# Fitting a nanobody to ribosomal protein eS24

A leucine sits on a loop of our target, with the greasy side chains of a nanobody gathered around it. The target is small ribosomal subunit protein eS24 from Methanocorpusculaceae. All binding outcomes and structures here come from computation, and none has been measured.

Target sequence: MEIKITSNTRNELLSRNELAFTASYDGATPARSDIGAKIAAMQNTPVENLILSPLKGRFGTRAVTGVARIYDTPEALKATEREFLIARGQPKAEKEE

Starting nanobody: ELQLVESGGGLVQAGGSLTVSCAASGFTVRNYLMGWSRQAPGKERELVAMISSGGETKYADTVEGRFTISRDNAKNTLYLQMNSLKPEDTAMYYCVASGIRRVDGSPTSELYWGQGTQVTVSG

Predicted complex (target, then binder):
Amino acid sequence: MEIKITSNTRNELLSRNELAFTASYDGATPARSDIGAKIAAMQNTPVENLILSPLKGRFGTRAVTGVARIYDTPEALKATEREFLIARGQPKAEKEE
Amino acid sequence: ELQLVESGGGLVQAGGSLTVSCAASGFTVRNYLMGWSRQAPGKERELVAMISSGGETKYADTVEGRFTISRDNAKNTLYLQMNSLKPEDTAMYYCVASGIRRVDGSPTSELYWGQGTQVTVSG
Repeated sequence: MEIKITSNTRNELLSRNELAFTASYDGATPARSDIGAKIAAMQNTPVENLILSPLKGRFGTRAVTGVARIYDTPEALKATEREFLIARGQPKAEKEE
Repeated sequence: ELQLVESGGGLVQAGGSLTVSCAASGFTVRNYLMGWSRQAPGKERELVAMISSGGETKYADTVEGRFTISRDNAKNTLYLQMNSLKPEDTAMYYCVASGIRRVDGSPTSELYWGQGTQVTVSG
């Protein structure tokens, strides 16, 4: 699995960085936790400071895109990410928006 | 065009109170995550307070219990009420709004900043 960071935006109001990325893979679609862990390692940040957006895939490709939200502290993450927003693996099939 | 204009800064004695205001034009404050950041000379910018589009507020530990962020949607204005001011609160206070920008179809942030209003606390 290869991760390319395509942008990094600082949101000072939310004490976080927002990293747009593409994850390319061979074989089965990686779990969301595996993608998150790899981005956290690349950014030298604990995984508890990171949450992923819903992932977007395309028919016939072995890649997903998304945004990693990396908070300065786990407290900032918990305060901003509501518990009802549950990070899971690859999003279910969806139409292009 | 999107603009944020701060006002209400000034000189105040320690222990005093001051309210700073941020008039927004080109957008509706109700729809944006907004906040106040401050920067003292020679220091990094520090988030002081924020208010979400849903009205949820958060404060830096250094100001919690002393500062109150609010907005008046009818006046399209954001406020920061500062009580029990300390010399350490001396800084340029900036209004900031977070909009949404898409990168490869994924939403990310785009921040808009005001010019700042100076607050100086003596004593």

Numbering runs sequentially along each chain, without an antibody scheme. The leucine is target Leu13, and binder Leu33, Leu47 and Val96 surround it. Next door, target Glu12 forms a salt bridge with binder Arg45. CDR3, the nanobody's third binding loop, reaches across the target's strands.

In each round, a script changes the current lead, meaning the best design so far.

## Round 1: Glu56Trp/Val103Asn/Leu111Arg

Binder Glu56, in CDR2, has no stable partner, while CDR3's Val103 and Leu111 rest against target Ala20 and Asn11, respectively. Does Glu56Trp/Val103Asn/Leu111Arg give better affinity than the starting design has?

Prediction: No, computed affinity is poorer.

No reliable bound arrangement emerges. Making two nonpolar contacts polar could be costly, but the three changes cannot be judged separately.

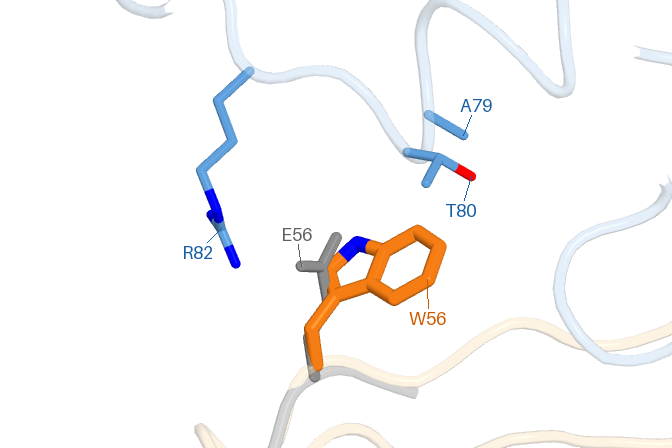
Glu56Trp overlaid on the earlier pose, with the old side chain gray, the new one orange, and target Ala79, Thr80 and Arg82 blue. Each close-up shows one of several predicted models, with close polar atoms joined by dashes; the description keeps to bonds found in a majority of the models.

## Round 2: Gly105Trp

Gly105, in the binder's CDR3, hydrogen-bonds through its backbone to target Lys56. Would Gly105Trp hurt the binder's grip?

Prediction: Yes, it is expected to weaken binding.

The variant's placement is uncertain. The loop may need glycine's flexibility here, or lack room for tryptophan.

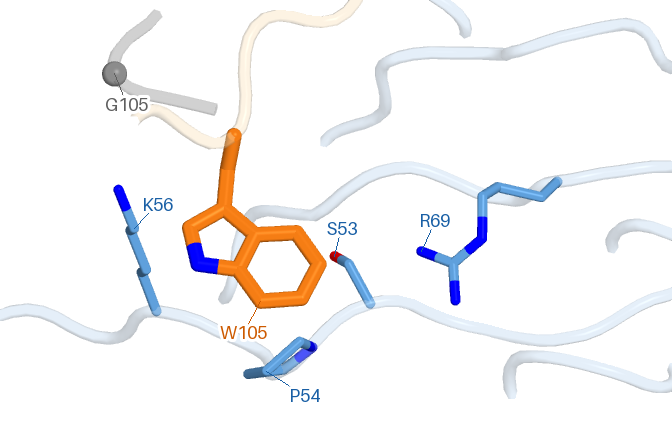
Gly105Trp overlaid on the earlier pose, with target Ser53, Pro54, Lys56 and Arg69.

## Round 3: Met50Tyr

Binder Met50, in CDR2, just grazes target Leu13. Does Met50Tyr leave binding unchanged?

Prediction: No, modelled binding goes down.

There is no dependable structure to inspect, but a rigid ring may crowd a spot that flexible methionine can adapt to.

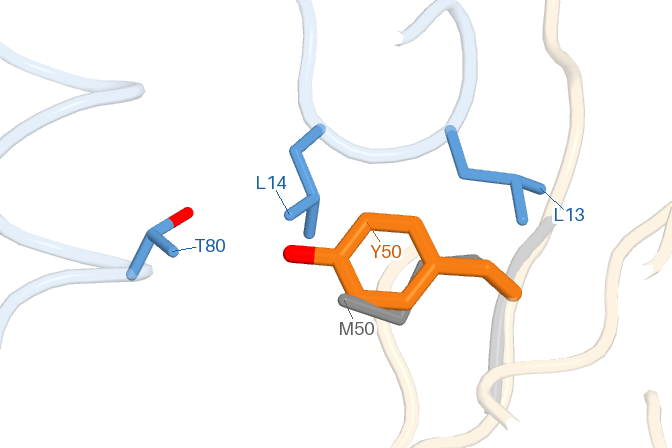
Met50Tyr overlaid on the earlier pose, with target Leu13, Leu14 and Thr80.

## Round 4: Ser106Phe

Binder Ser106, in CDR3, skims a patch formed by target Lys56, Thr65, Gly66 and Val67. Would skipping Ser106Phe mean missing a better binder?

Prediction: Yes, it is predicted to bind better, and it becomes the current lead.

Phenylalanine settles against that patch, the nanobody shifts, and binder Asp104 gains a backbone hydrogen bond to target Lys56. The target's glycine has no side chain, so it probably leaves a shallow surface that a flat ring covers better than serine does.

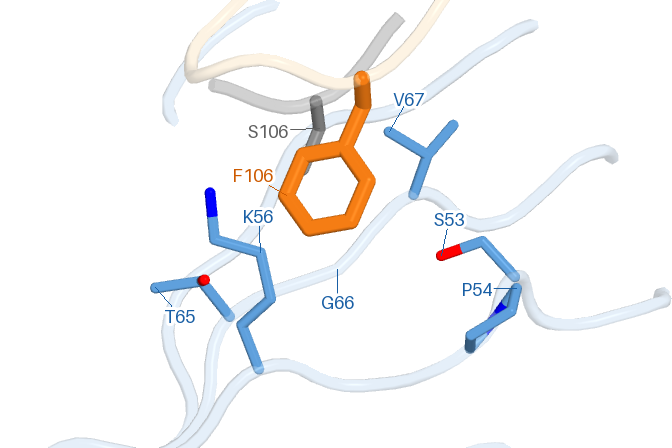
Ser106Phe with target Lys56, Thr65, Gly66 and Val67.

## Round 5: Thr108Val

Further along the binder's CDR3, Thr108 leans on target Val67. Does Thr108Val offer better affinity than the current lead?

Prediction: Yes, computed affinity improves, and the change is carried forward.

Valine keeps that contact, and binder Arg101 gains a hydrogen bond to target Thr9. Trading a hydroxyl for a methyl preserves the branched shape and likely suits the nonpolar neighbor better.

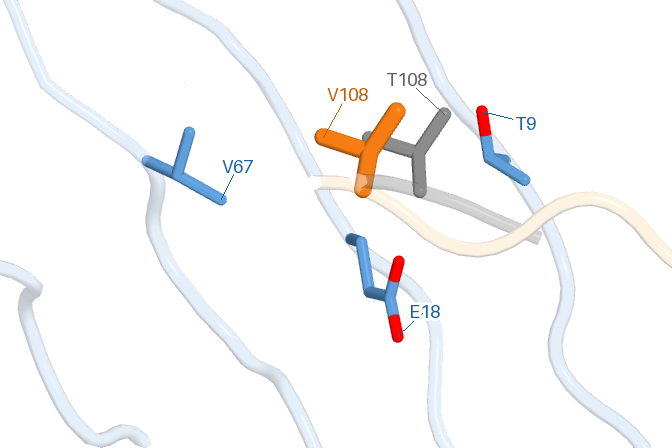
Thr108Val with target Thr9, Glu18 and Val67.

## Round 6: Glu56Arg

In the current lead, binder Glu56 lies near another negative charge, target Glu83. Would Glu56Arg loosen the binder's hold?

Prediction: No, modelled binding holds about steady, and the lead keeps its glutamate.

The nanobody repositions, and arginine only brushes target Ala79. Reversing the charge produces no salt bridge, which may be why it brings no clear gain.

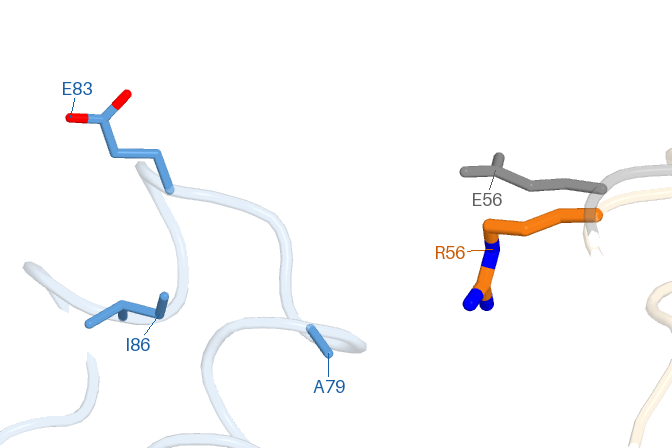
Glu56Arg with target Ala79, Glu83 and Ile86.

## Round 7: Arg101Tyr

Binder Arg101 reaches from CDR3 to hydrogen-bond with target Thr9. Is binding the same with Arg101Tyr?

Prediction: No, predicted binding falls sharply.

The variant cannot be placed with confidence. Tyrosine plausibly lacks the flexible reach for that bond, and losing the positive charge may matter too.

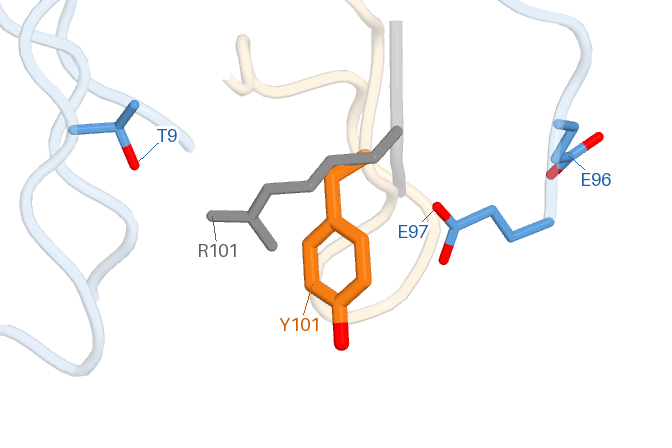
Arg101Tyr with target Thr9, Glu96 and Glu97.

## Round 8: Ser52Thr/Glu56Ser/Ser98Leu

In the binder's CDR2, Ser52 has no lasting contact and Glu56 sits near target Glu83. In CDR3, Ser98 hydrogen-bonds to target Asn11. Would leaving out Ser52Thr/Glu56Ser/Ser98Leu cost us a better binder?

Prediction: No, computed binding declines steeply.

Neither new CDR2 residue engages the target, and Leu98 only grazes target Asn11, Leu13, Leu14 and Gln90. The pose moves, and binder Leu33 loses its packing against target Leu14. Replacing a small hydrogen-bonding residue with leucine is a plausible cause, though it is not tested alone.

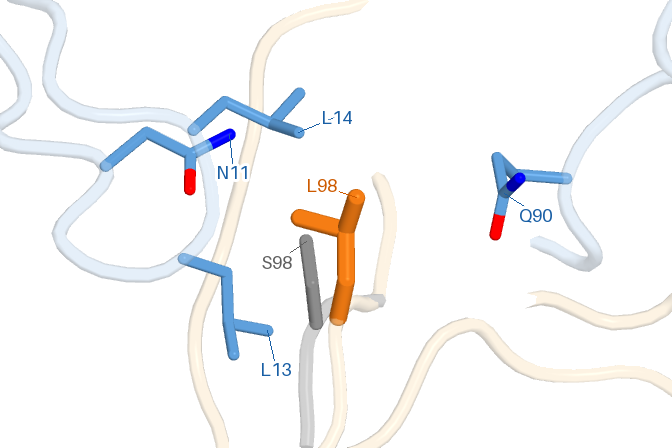
Ser98Leu with target Asn11, Leu13, Leu14 and Gln90.

## Round 9: Ser52Thr

Binder Ser52 has no regular partner on the target. Does Ser52Thr alone improve on the current lead's affinity?

Prediction: No, predicted affinity is about equal, so the lead stays.

Threonine finds no partner either. This suggests that the previous round's loss involves the other changes.

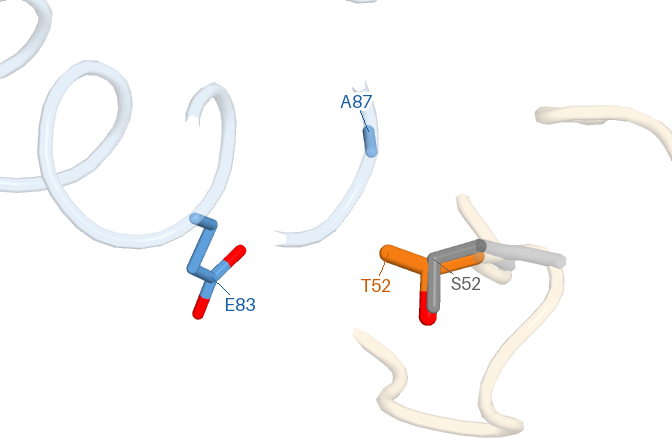
Ser52Thr with target Glu83 and Ala87.

## Round 10: Phe106Arg

Binder Phe106 covers target Lys56, Thr65, Gly66 and Val67. Would Phe106Arg weaken the grip?

Prediction: Yes, binding is expected to be much weaker.

No trustworthy pose results. Arginine removes the aromatic ring and could bring a positive charge near target Lys56, and either might explain the loss.

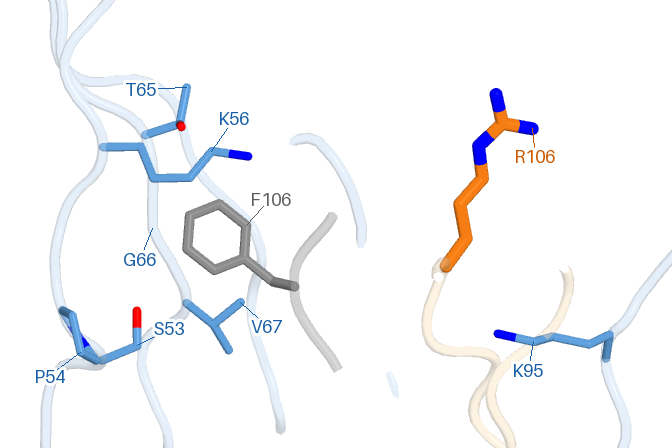
Phe106Arg overlaid on the earlier pose, with target Lys56, Thr65, Gly66 and Val67.

## Round 11: Gly99Ile/Ile100Asn/Phe106Asn

In the binder's CDR3, Gly99 and Ile100 make no consistent contact, while Phe106 lies on the patch around target Gly66. Does Gly99Ile/Ile100Asn/Phe106Asn leave binding where it is?

Prediction: No, modelled binding drops a long way.

Ile99 and Asn100 stay unengaged, while Asn106 still meets the patch and hydrogen-bonds to target Thr65. The pose shifts, adding contacts from binder Gly105 to target Lys56 and from binder Leu111 to target Leu13. However, binder Arg101 and Asp104 lose their hydrogen bonds to the target, and binder Arg102 approaches the similarly charged Lys56. The missing ring, a reshaped loop or both could be responsible.

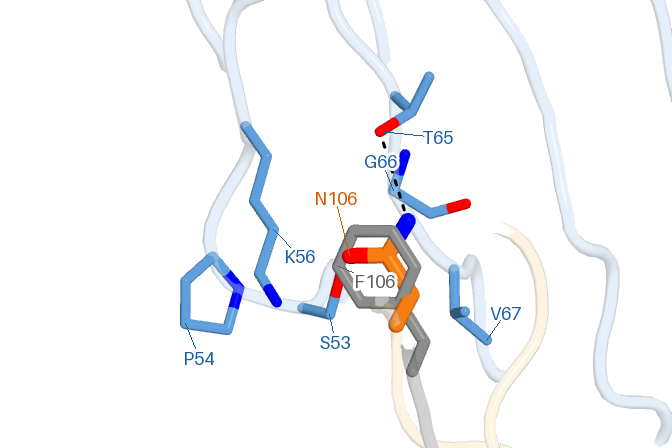
Phe106Asn with target Lys56, Thr65, Gly66 and Val67.

## Round 12: Ser109Asp

Binder Ser109, in CDR3, nestles against target Asn11 and hydrogen-bonds to both it and target Glu18. Would passing over Ser109Asp mean overlooking a better binder?

Prediction: No, it is predicted to bind far less well.

The complex is too uncertain to read. Aspartate would probably repel Glu18, and its charged side chain cannot donate a hydrogen bond as serine's does.

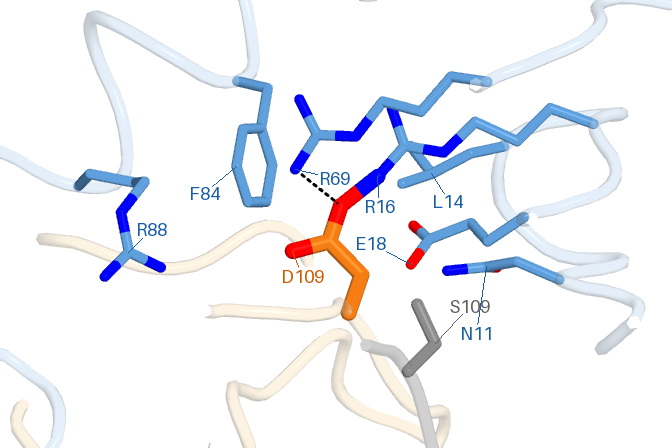
Ser109Asp overlaid on the earlier complex, with target Asn11, Arg16 and Glu18.

## Round 13: Val108His

Binder Val108 sits against target Val67. Does Val108His raise affinity above the current lead's?

Prediction: No, computed affinity is far poorer.

Histidine makes only glancing contact with target Glu18, Ala20 and Val67. The nanobody moves, breaking the hydrogen bonds from its Arg101 to target Thr9 and from its Asp104 to target Thr65. This spot seems to prefer a compact, nonpolar side chain.

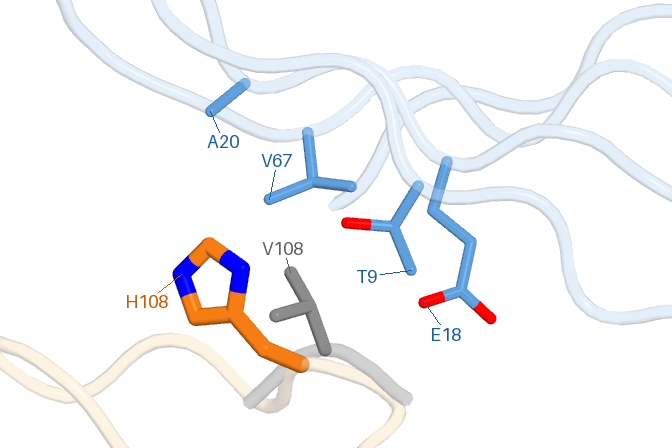
Val108His with target Thr9, Glu18, Ala20 and Val67.

## Round 14: Leu33Ser

Binder Leu33, in CDR1, presses against target Leu13 and Leu14. Would Leu33Ser harm binding?

Prediction: Yes, the modelled grip is greatly weakened.

Serine hardly reaches either leucine, and the shifted pose again loses the hydrogen bonds to target Thr9 and Thr65. A small polar residue likely leaves a gap in the hydrophobic cluster.

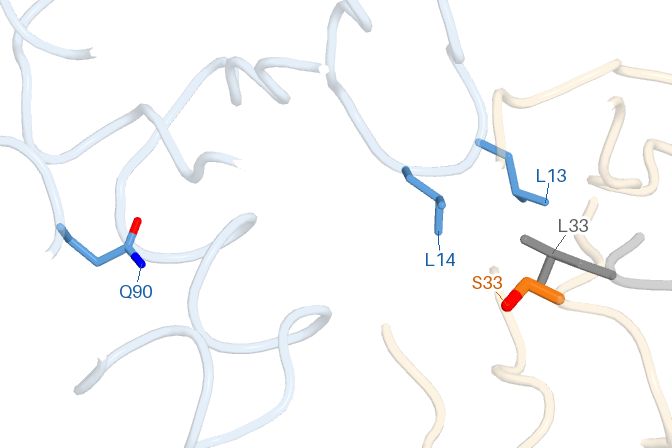
Leu33Ser with target Leu13, Leu14 and Gln90.

## Round 15: Ser52Thr/Glu56Ser/Leu111Asp

On the binder, Ser52 is unengaged, Glu56 lies near target Glu83, and Leu111 rests on target Asn11. Is binding unaffected by Ser52Thr/Glu56Ser/Leu111Asp?

Prediction: No, predicted binding goes down substantially.

No convincing bound structure appears. Ser52Thr is tolerated alone, so suspicion falls on the other changes, especially putting a charge where leucine packs. Neither is isolated, however.

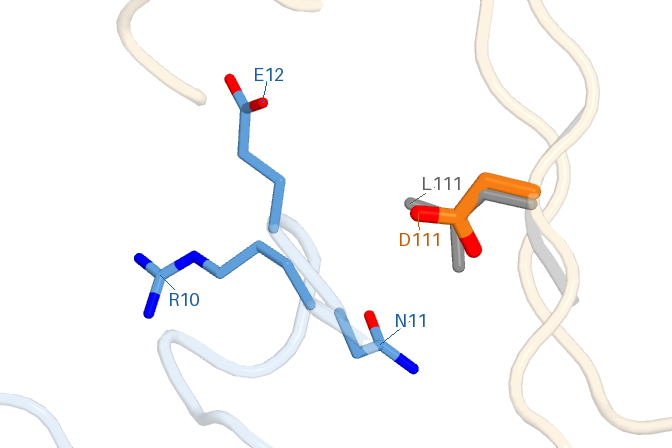
Leu111Asp overlaid on the earlier pose, with target Arg10, Asn11 and Glu12.

## Round 16: Tyr32Arg/Ser52Gly/Phe106His

Binder Tyr32, in CDR1, and Ser52 have no persistent contacts, while Phe106 covers the patch around target Gly66. Would dropping Tyr32Arg/Ser52Gly/Phe106His mean missing a better binder?

Prediction: Yes, it is expected to bind better, and all three changes are kept.

Arg32 and Gly52 find no stable partners. His106 covers the same patch and adds hydrogen bonds to target Thr65 and to the backbone of Thr65 and Gly66, although binder Asp104 loses its bonds to target Lys56 and Thr65. A ring that can also hydrogen-bond plausibly suits this surface, but the gain belongs to the three changes together.

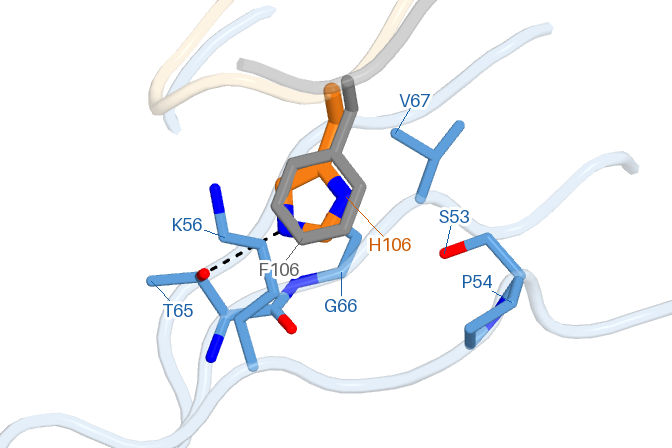
Phe106His with target Lys56, Thr65, Gly66 and Val67.

## What this target wants

The best design overall carries Tyr32Arg/Ser52Gly/Ser106His/Thr108Val. It is predicted to bind far better than the start, with a confidently modelled interface.

Final nanobody: ELQLVESGGGLVQAGGSLTVSCAASGFTVRNRLMGWSRQAPGKERELVAMIGSGGETKYADTVEGRFTISRDNAKNTLYLQMNSLKPEDTAMYYCVASGIRRVDGHPVSELYWGQGTQVTVSG

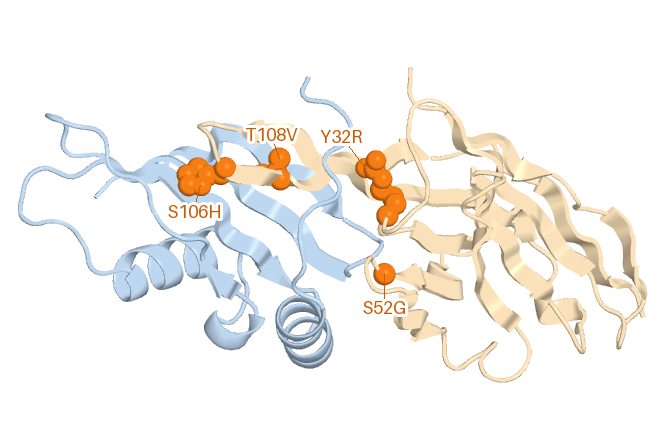
The final complex, with the target pale blue, the binder pale orange, and side chains that differ from the start as orange spheres.

The predictions favor hydrophobic cover for target Leu13 and Leu14. Binder Leu33 meets both, while Leu47, Met50 and Val96 join it around Leu13.

Along the strands, they favor a flat ring at binder position 106, a compact nonpolar residue at 108 and glycine at 105. Polar target residues appear to want hydrogen-bond partners: binder Arg101 for Thr9, binder Ser109 for Asn11 and Glu18, and probably binder Ser98 for Asn11. Keeping binder Val103 and Leu111 nonpolar looks prudent, though they change only in combinations.

Salt bridges from binder Arg45 to target Glu12 and from binder Lys58 to target Glu83 are present but untested. Binder positions 52 and 56 show some tolerance.

The predictions argue against large rings at binder positions 50 and 105, serine at 33, tyrosine at 101, arginine at 106, histidine at 108 and a negative charge at 109.